# Mutating a nanobody against a RelE/StbE toxin

The target was a bacterial mRNA interferase toxin of the RelE/StbE family, from a type II toxin-antitoxin system.

Target sequence: MWNRKKNISEIINQINNQSKPYQLGKTNYFLRNSNKLLHKNIRQSVLVSTLYLLVNNPNEPSLYTHKLSFRDHISSKINKKYRLIWYYSKKTPKTIILIDIGNHDNVY

Starting nanobody, numbered sequentially: DVQLVESGGGLVHPGGSLRLSCAASGRTSSIEAMGWFRQAPGKDREFVAAIARIDDRTYYADSVQGRFTISRDNDKNSVYLQMNSLKPEDTAVYYCAASTPLYGLPKSERYDYWGRGTQVTVSS

In silico complex, binder last:
């Protein structure tokens, strides 16, 4: 399942095909930025693990999840340098909208 | 490569209503949010409202919360600002704006595309 290189859309689709408490949506901006980083600055296994933790429990301690100053936008850790930026969809229940991947300095 | 055209401004008495429209054209698939800023004479441009493309989530400045409603039409790449209970301090040029990223929406520097603006005047 996760042994070959995948793009971001394939990863998200495979996570969404599993029975998890949350589902993932994504913006076009997220898709473009994350594909630039995947397999270069962010290993697939790390991103997959992060997304699995997120859809199971956004407040999982290893994610270091915290709210950003702009409304309900939320940051969760991918690795030492990069964080996942997202929010809870108000339109679709149990849905996390992925909006960006940023380095630690850019989200603060 | 994205063009924004505002319409619907005008003169209205205090307590009145106006509806602004903004049509987006060109390469609009890169836009994650559209919104409105306003600028009164001698003041800085200020954030009014924004709406997210992916799920229609809305964002409002405190000064307009409860009086203004932002909405959009998916089929027409259009955004609307319904302004109710208008006050003289709402008098300004209203600019439509479009943002590539979805975060930082109150900050004007996050918006890559801007309309020419439409005048709203609230006066007796």
């Amino acid at each position: 399942m996760w042994n070959r290189k995948k793009n971001i859309s394939e990863i998200i689709n495979q996570i969404n095909n599993q029975s998890k408490p949350y589902q993932l949506g994504k913006t076009n901006y997220f898709l473009r930025n994350s594909n630039k980083l995947l397999h270069k600055n962010i290993r697939q296994s790390v991103l997959v693990s992060t997304l699995y933790l997120l859809v199971n429990n956004p407040n999982e301690p290893s994610l270091y999840t915290h709210k950003l100053s702009f409304r309900d936008h939320i940051s969760s850790k991918i690795n030492k340098k990069y964080r996942l930026i997202w929010y809870y969809s108000k339109k679709t229940p149990k849905t996390i909208i992925l909006i960006d991947i940023g380095n630690h300095d850019n989200v603060y | 490569d994205v063009q924004l055209v505002e319409s619907g401004g005008g003169l209205v008495h205090p307590g009145g209503s106006l509806r602004l429209s903004c049509a987006a054209s060109g390469r609009t698939s890169s836009i994650e949010a559209m919104g409105w800023f306003r600028q009164a004479p001698g003041k800085d441009r200020e954030f009014v409202a924004a709406i997210a493309r992916i799920d229609d989530r809305t964002y409002y400045a405190d000064s307009v919360q409860g009086r203004f409603t932002i909405s959009r039409d998916n089929d027409k790449n259009s955004v609307y600002l319904q302004m109710n209970s208008l006050k003289p301090e709402d008098t300004a040029v209203y600019y439509c704006a479009a943002s590539t990223p979805l975060y930082g929406l109150p900050k004007s520097e996050r918006y890559d595309y801007w309309g020419r603006g439409t005048q709203v005047t609230v006066s007796s």

Every structure and effect described here came from computational prediction, not measurement.

Step 1. Against the starting baseline, D55→Y in CDR2 was predicted to lose on binding. Neither nanobody could be placed reliably on the toxin, so no contact explained the cost of trading an acid for a ring.

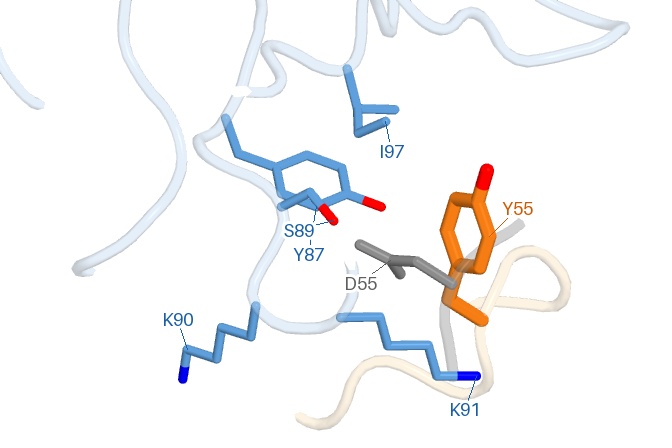
D55→Y, with the old side chain gray, the new one orange, and target Y87, S89, K90, K91 and I97 blue. Dashes in these pictures mark polar contacts in a single prediction; the discussion ignores those that don't recur across predictions.

Step 2. Upon D55→H, the complex was predicted to form less readily. With an imidazole here, the binding mode was still unresolved.

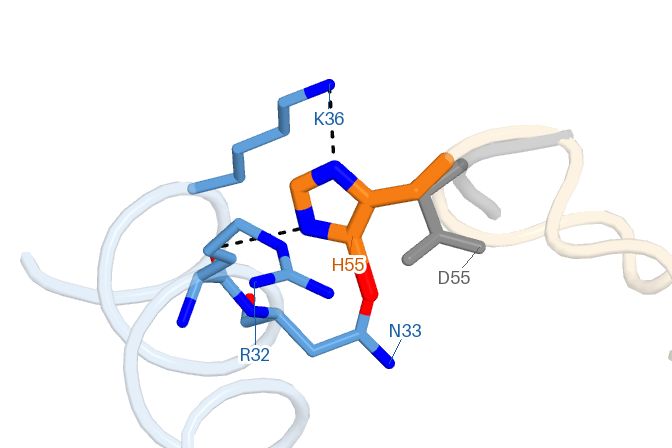
D55→H near target R32, N33 and K36, with the old binder laid onto the new pose.

Step 3. The modelled effect of Y59→T in CDR2 was to weaken the interaction. Aromatic surface was removed, but without a dependable pose I could not say what it had touched.

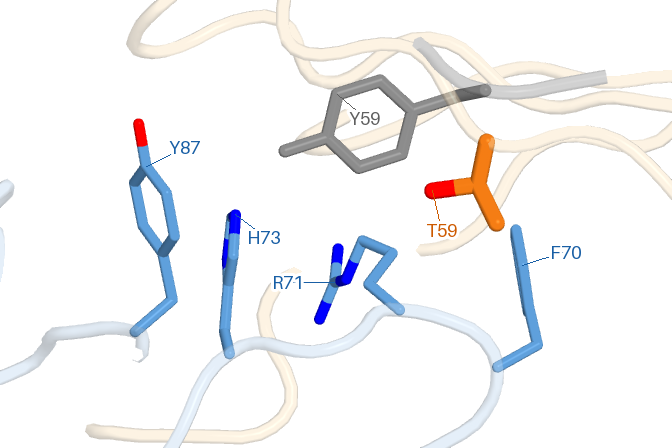
Y59→T with target F70, R71, H73 and Y87.

Step 4. Under E32→F in CDR1, predicted affinity moved downward. A bulky hydrophobe in place of the acid left the docking uncertain.

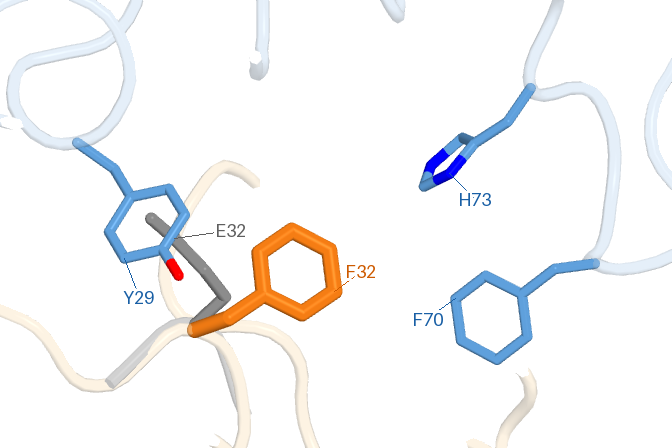
E32→F near target Y29, F70 and H73, with the old binder superposed on the new pose.

Step 5. R53→L in CDR2 was predicted to lose on binding against the baseline, still the starting sequence. Removing the positive charge yielded no trustworthy geometry to interpret.

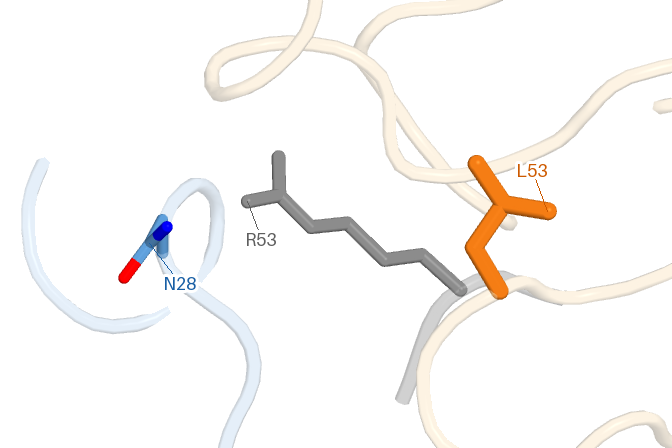
R53→L with target N28.

Step 6. Upon E32→D, the complex was predicted to form more readily, and this became the baseline. A well-defined pose emerged, with binder D32 lying against target T27 and N28 and hydrogen bonding to T27 and the backbone of N28 and Y29. The charge was unchanged, so reach probably mattered: one methylene shorter, the carboxylate could sit at the start of a target helix, where backbone amides typically need acceptors.

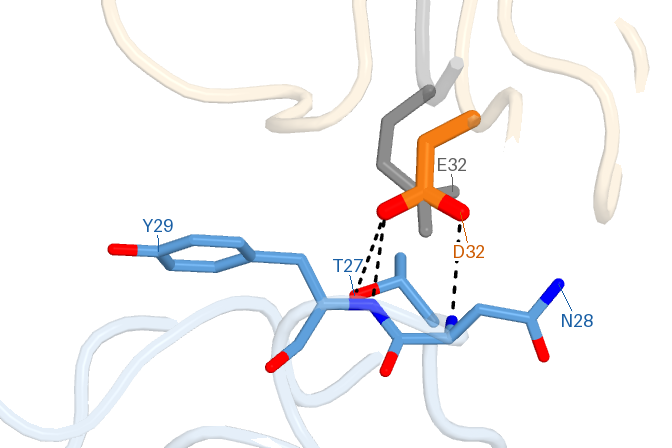
E32→D with target T27, N28 and Y29.

Step 7. D55→N + T100→W + L102→T greatly weakened the modelled interaction, and the pose became unreliable again. In the baseline, binder D55 had hydrogen bonded to target Y87 and S89, T100 had grazed target Y29 and R32, and L102 had covered target T27, Y87 and I99. Lost charge, added bulk or reduced hydrophobic cover could each have been responsible.

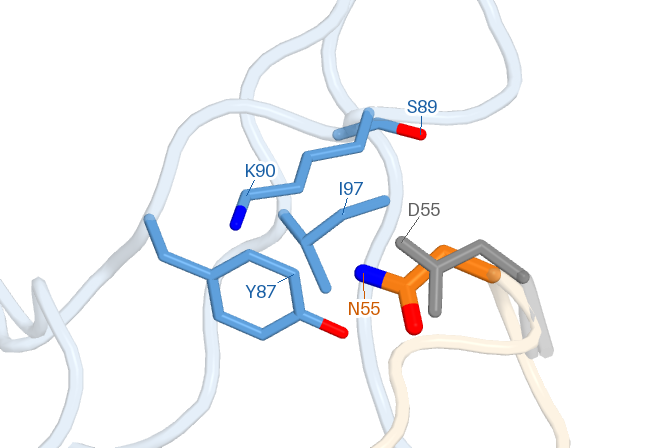
D55→N near target Y87, S89, K90 and I97, with the variant laid onto the earlier pose.

Step 8. Under Y103→L + P106→M in CDR3, predicted affinity rose, and both mutations were kept. Binder Y103 had rested against target Y108, whereas leucine also reached I99 and D100. Methionine met target F70 as proline had. The contacts suggested that an aliphatic side chain fitted the target strand better, although the mutations were not separated.

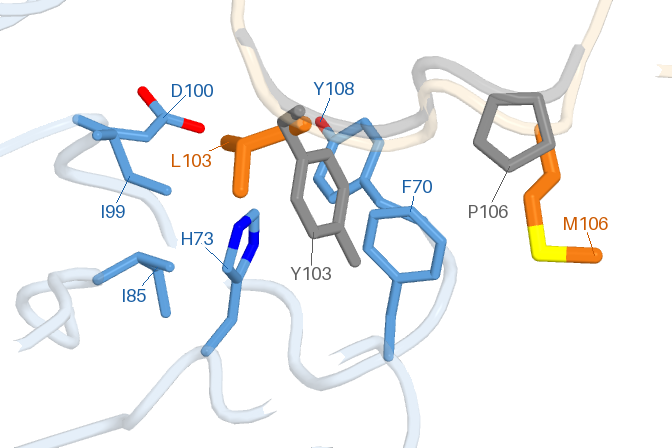
Y103→L + P106→M with target F70, H73, I85, I99, D100 and Y108.

Step 9. Against that baseline, T100→L + P101→S + G104→E won on predicted binding and was carried forward. Binder position 100 exchanged packing against target Y29 for a backbone hydrogen bond to R32. Serine retained proline's contact with Y29, and position 104 shifted its glancing contact from target Y108 to F70. Elsewhere, binder D32 switched a hydrogen bond from target T27 to N28, I54 gained target G25, and L103 left target Y108 for Y29. Removing proline may have let the loop resettle, but no mutation could be credited alone.

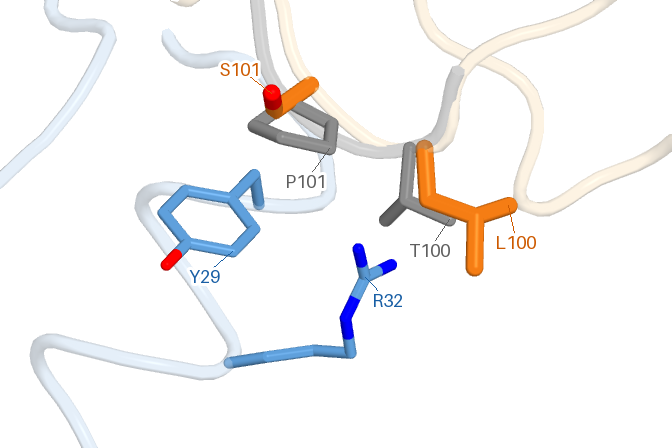
T100→L + P101→S with target Y29 and R32.

Step 10. With I54→V + Y59→F, the complex was expected to form less readily. Binder I54 had spanned target G25, K26, T27 and I97, and valine retained only I97. Phenylalanine at 59 kept target R71 but lost the F70 packing and the hydrogen bond to H73. Both trims were chemically conservative, yet each removed contacts.

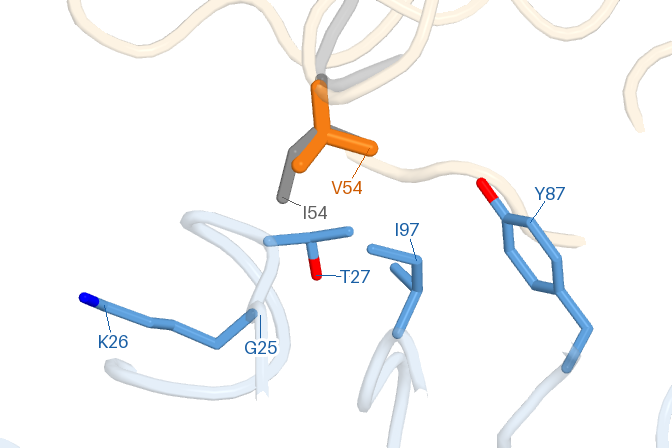
I54→V with target G25, K26, T27, Y87 and I97.

Step 11. D55→E + Y59→F + L103→A sharply weakened the predicted interaction. Glutamate preserved the hydrogen bonds to target Y87 and S89 and added others to K90 and K91. However, binder F59 again lacked the bond to target H73, and A103 gave up target Y29 and D100 for Y108. Binder D32 also loosened its hold on target N28. Those losses plausibly outweighed the new bonds.

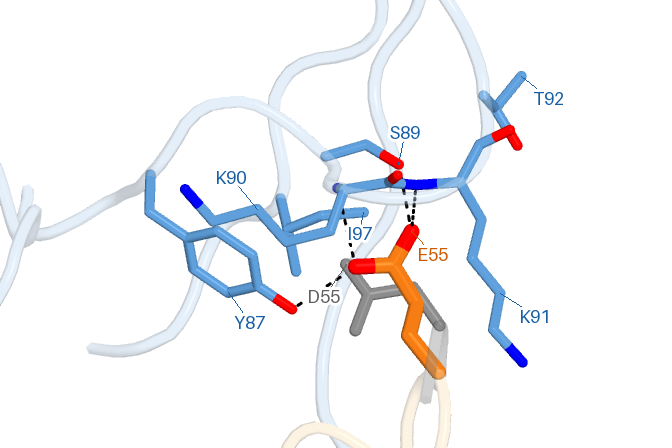
D55→E with target Y87, S89, K90, K91, T92 and I97.

Step 12. Under S29→N + R53→Y + E104→V, computed affinity fell. Binder position 29 kept its backbone hydrogen bond to target N28, tyrosine lost arginine's faint contact with that residue, and valine only brushed target F70 and Y108. Binder I54 slipped off target G25. These small changes did not clearly explain the result.

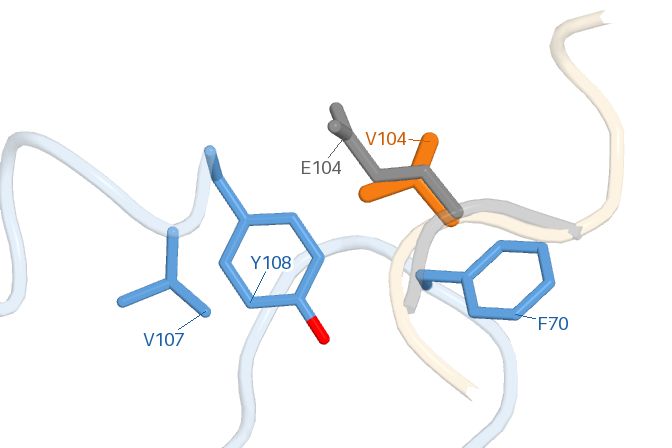
E104→V with target F70, V107 and Y108.

Step 13. Against the baseline, S30→E + I54→V + D55→N was expected to lose heavily on binding. Two salt bridges appeared, from the previously marginal binder position 30 to target R32, and from binder D62 to target R71. Yet valine merely skimmed the patch that isoleucine had covered, and asparagine held target Y87 but lost the bond to S89. Extra charge pairs apparently could not compensate for a loosened CDR2.

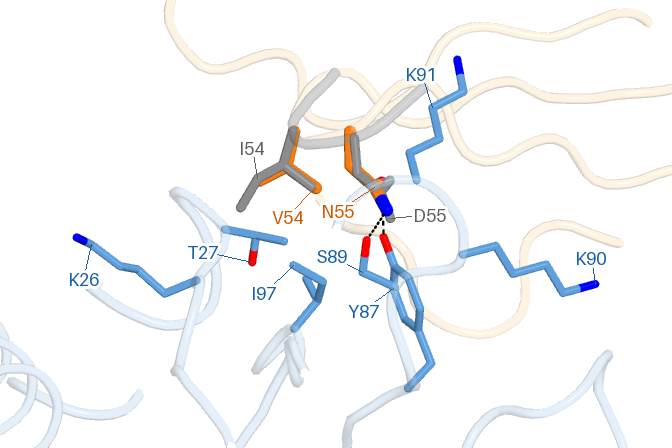
I54→V + D55→N with target K26, T27, Y87, S89 and I97.

Step 14. Upon S30→I + S101→Y, the complex was predicted to form much less readily. Binder position 30 still grazed target N28 and R32, and 101 still lay against target Y29, while I54 lost target G25. The contacts hardly accounted for so large a drop, though tyrosine may have been too bulky at 101.

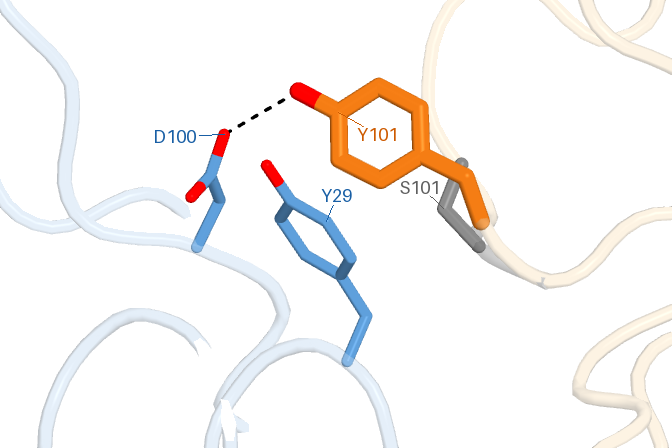
S101→Y with target Y29 and D100.

Step 15. M106→G left the modelled interaction about where it was, and the baseline kept methionine. Packing against target F70 gave way to a light touch on R71. Binder I54 lost target G25, and Y60 lost its backbone bond to target R71. The methionine therefore seemed to contribute little overall, and losing G25 was not necessarily costly.

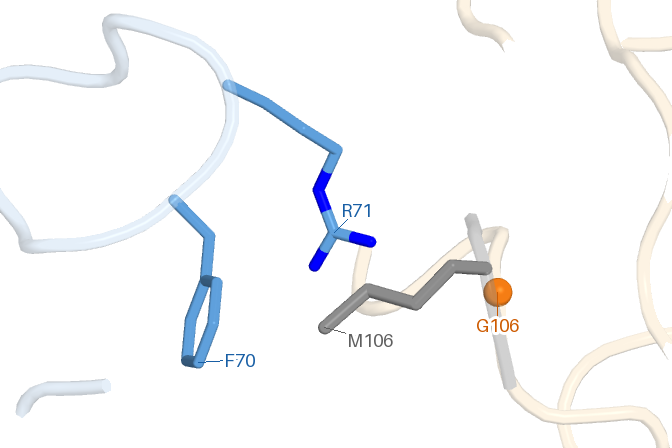
M106→G with target F70 and R71.

Step 16. Under D32→N + D55→S + D56→E, predicted affinity dropped steeply, and no credible pose remained. Three polar attachments had been altered together: binder D32 at the target helix, D55 at target Y87 and S89, and the salt bridge from D56 to target K91. Step 6 made neutralizing D32 a natural suspect, but its share could not be isolated.

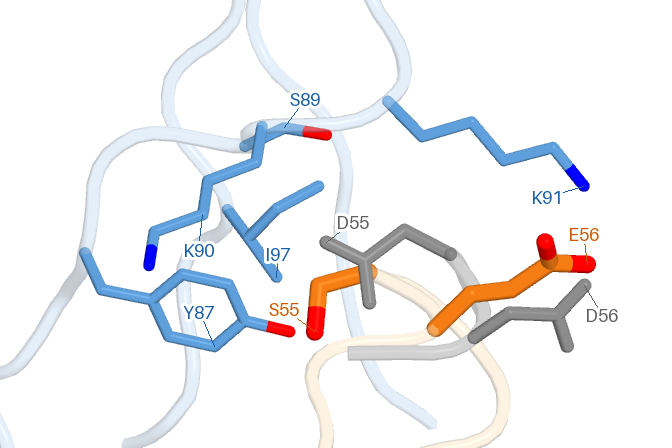
D55→S + D56→E near target Y87, S89, K90 and K91, with the variant superposed on the earlier pose.

Step 17. D55→E + L103→I + M106→G was predicted to beat the baseline on binding, and replaced it. Binder E55 let go of target Y87, kept the S89 hydrogen bond, added one to T92 and lay against K91. Where leucine had met target Y29 and D100, isoleucine covered I85, I99, D100 and Y108, a largely hydrophobic patch. Binder R57 gained target K90, D62 paired with target R71, and D32 traded its N28 contacts for a bond to target T27. Since G106 alone had been neutral and E55 had appeared in a losing combination, I suspected isoleucine mattered, though nothing isolated it.

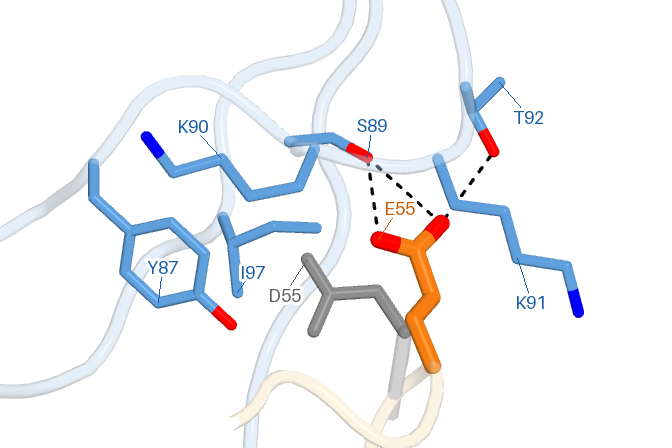
D55→E with target Y87, S89, K90, K91, T92 and I97.

Step 18. Upon S101→V, the complex was expected to form far less readily, so serine stayed. It had nestled against target Y29, whereas the valine variant could not be docked with confidence. Proline had been tolerated here and tyrosine had accompanied a large loss, suggesting that branching or bulk disturbed this part of the loop.

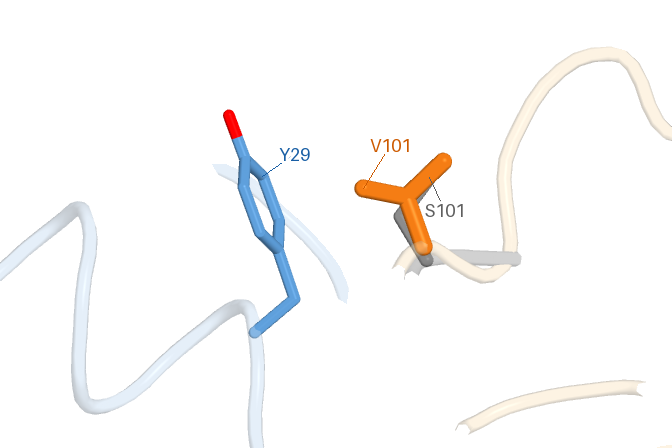
S101→V with target Y29.

The best design came from step 17 and was predicted to bind far better than the start, with a confidently modelled interface. It carried E32→D + D55→E + T100→L + P101→S + Y103→I + G104→E + P106→G.

Final sequence: DVQLVESGGGLVHPGGSLRLSCAASGRTSSIDAMGWFRQAPGKDREFVAAIARIEDRTYYADSVQGRFTISRDNDKNSVYLQMNSLKPEDTAVYYCAASLSLIELGKSERYDYWGRGTQVTVSS

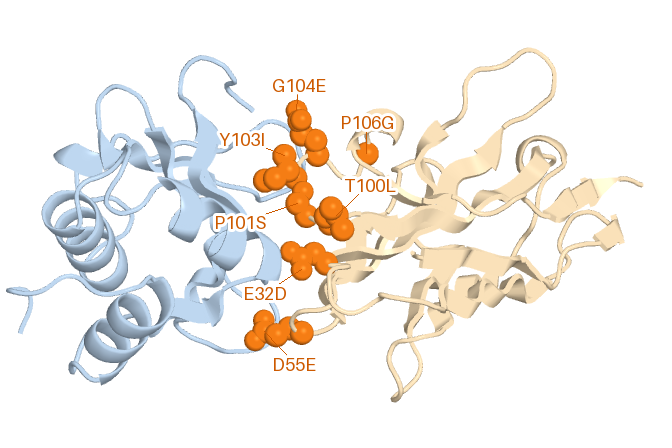
The final complex, with the target pale blue, the binder pale orange and side chains that differ from the start as orange spheres.

For this target, the predictions favored a short acid at binder position 32, bonded to target T27 and the Y29 backbone. In CDR2 they favored isoleucine at 54 against target I97, an acid at 55 beside the lysine-bearing S89 to T92 loop, and tyrosine at 59, packed against target F70 and R71 and bonded to H73. Framework Y60 and D62 also held target R71. In CDR3 they favored a small serine at 101 against target Y29, followed by aliphatic L102 and I103 over target I85, Y87, I99 and Y108, while position 106 needed no side chain.

The changes to avoid were valine at 101 and, on the weaker evidence of combined mutations, a large ring there, neutralizing 32 or 55, shortening 54, 102 or 103, and removing the hydroxyl at 59. Added salt bridges or hydrogen bonds did not rescue predicted binding when those side chains were trimmed.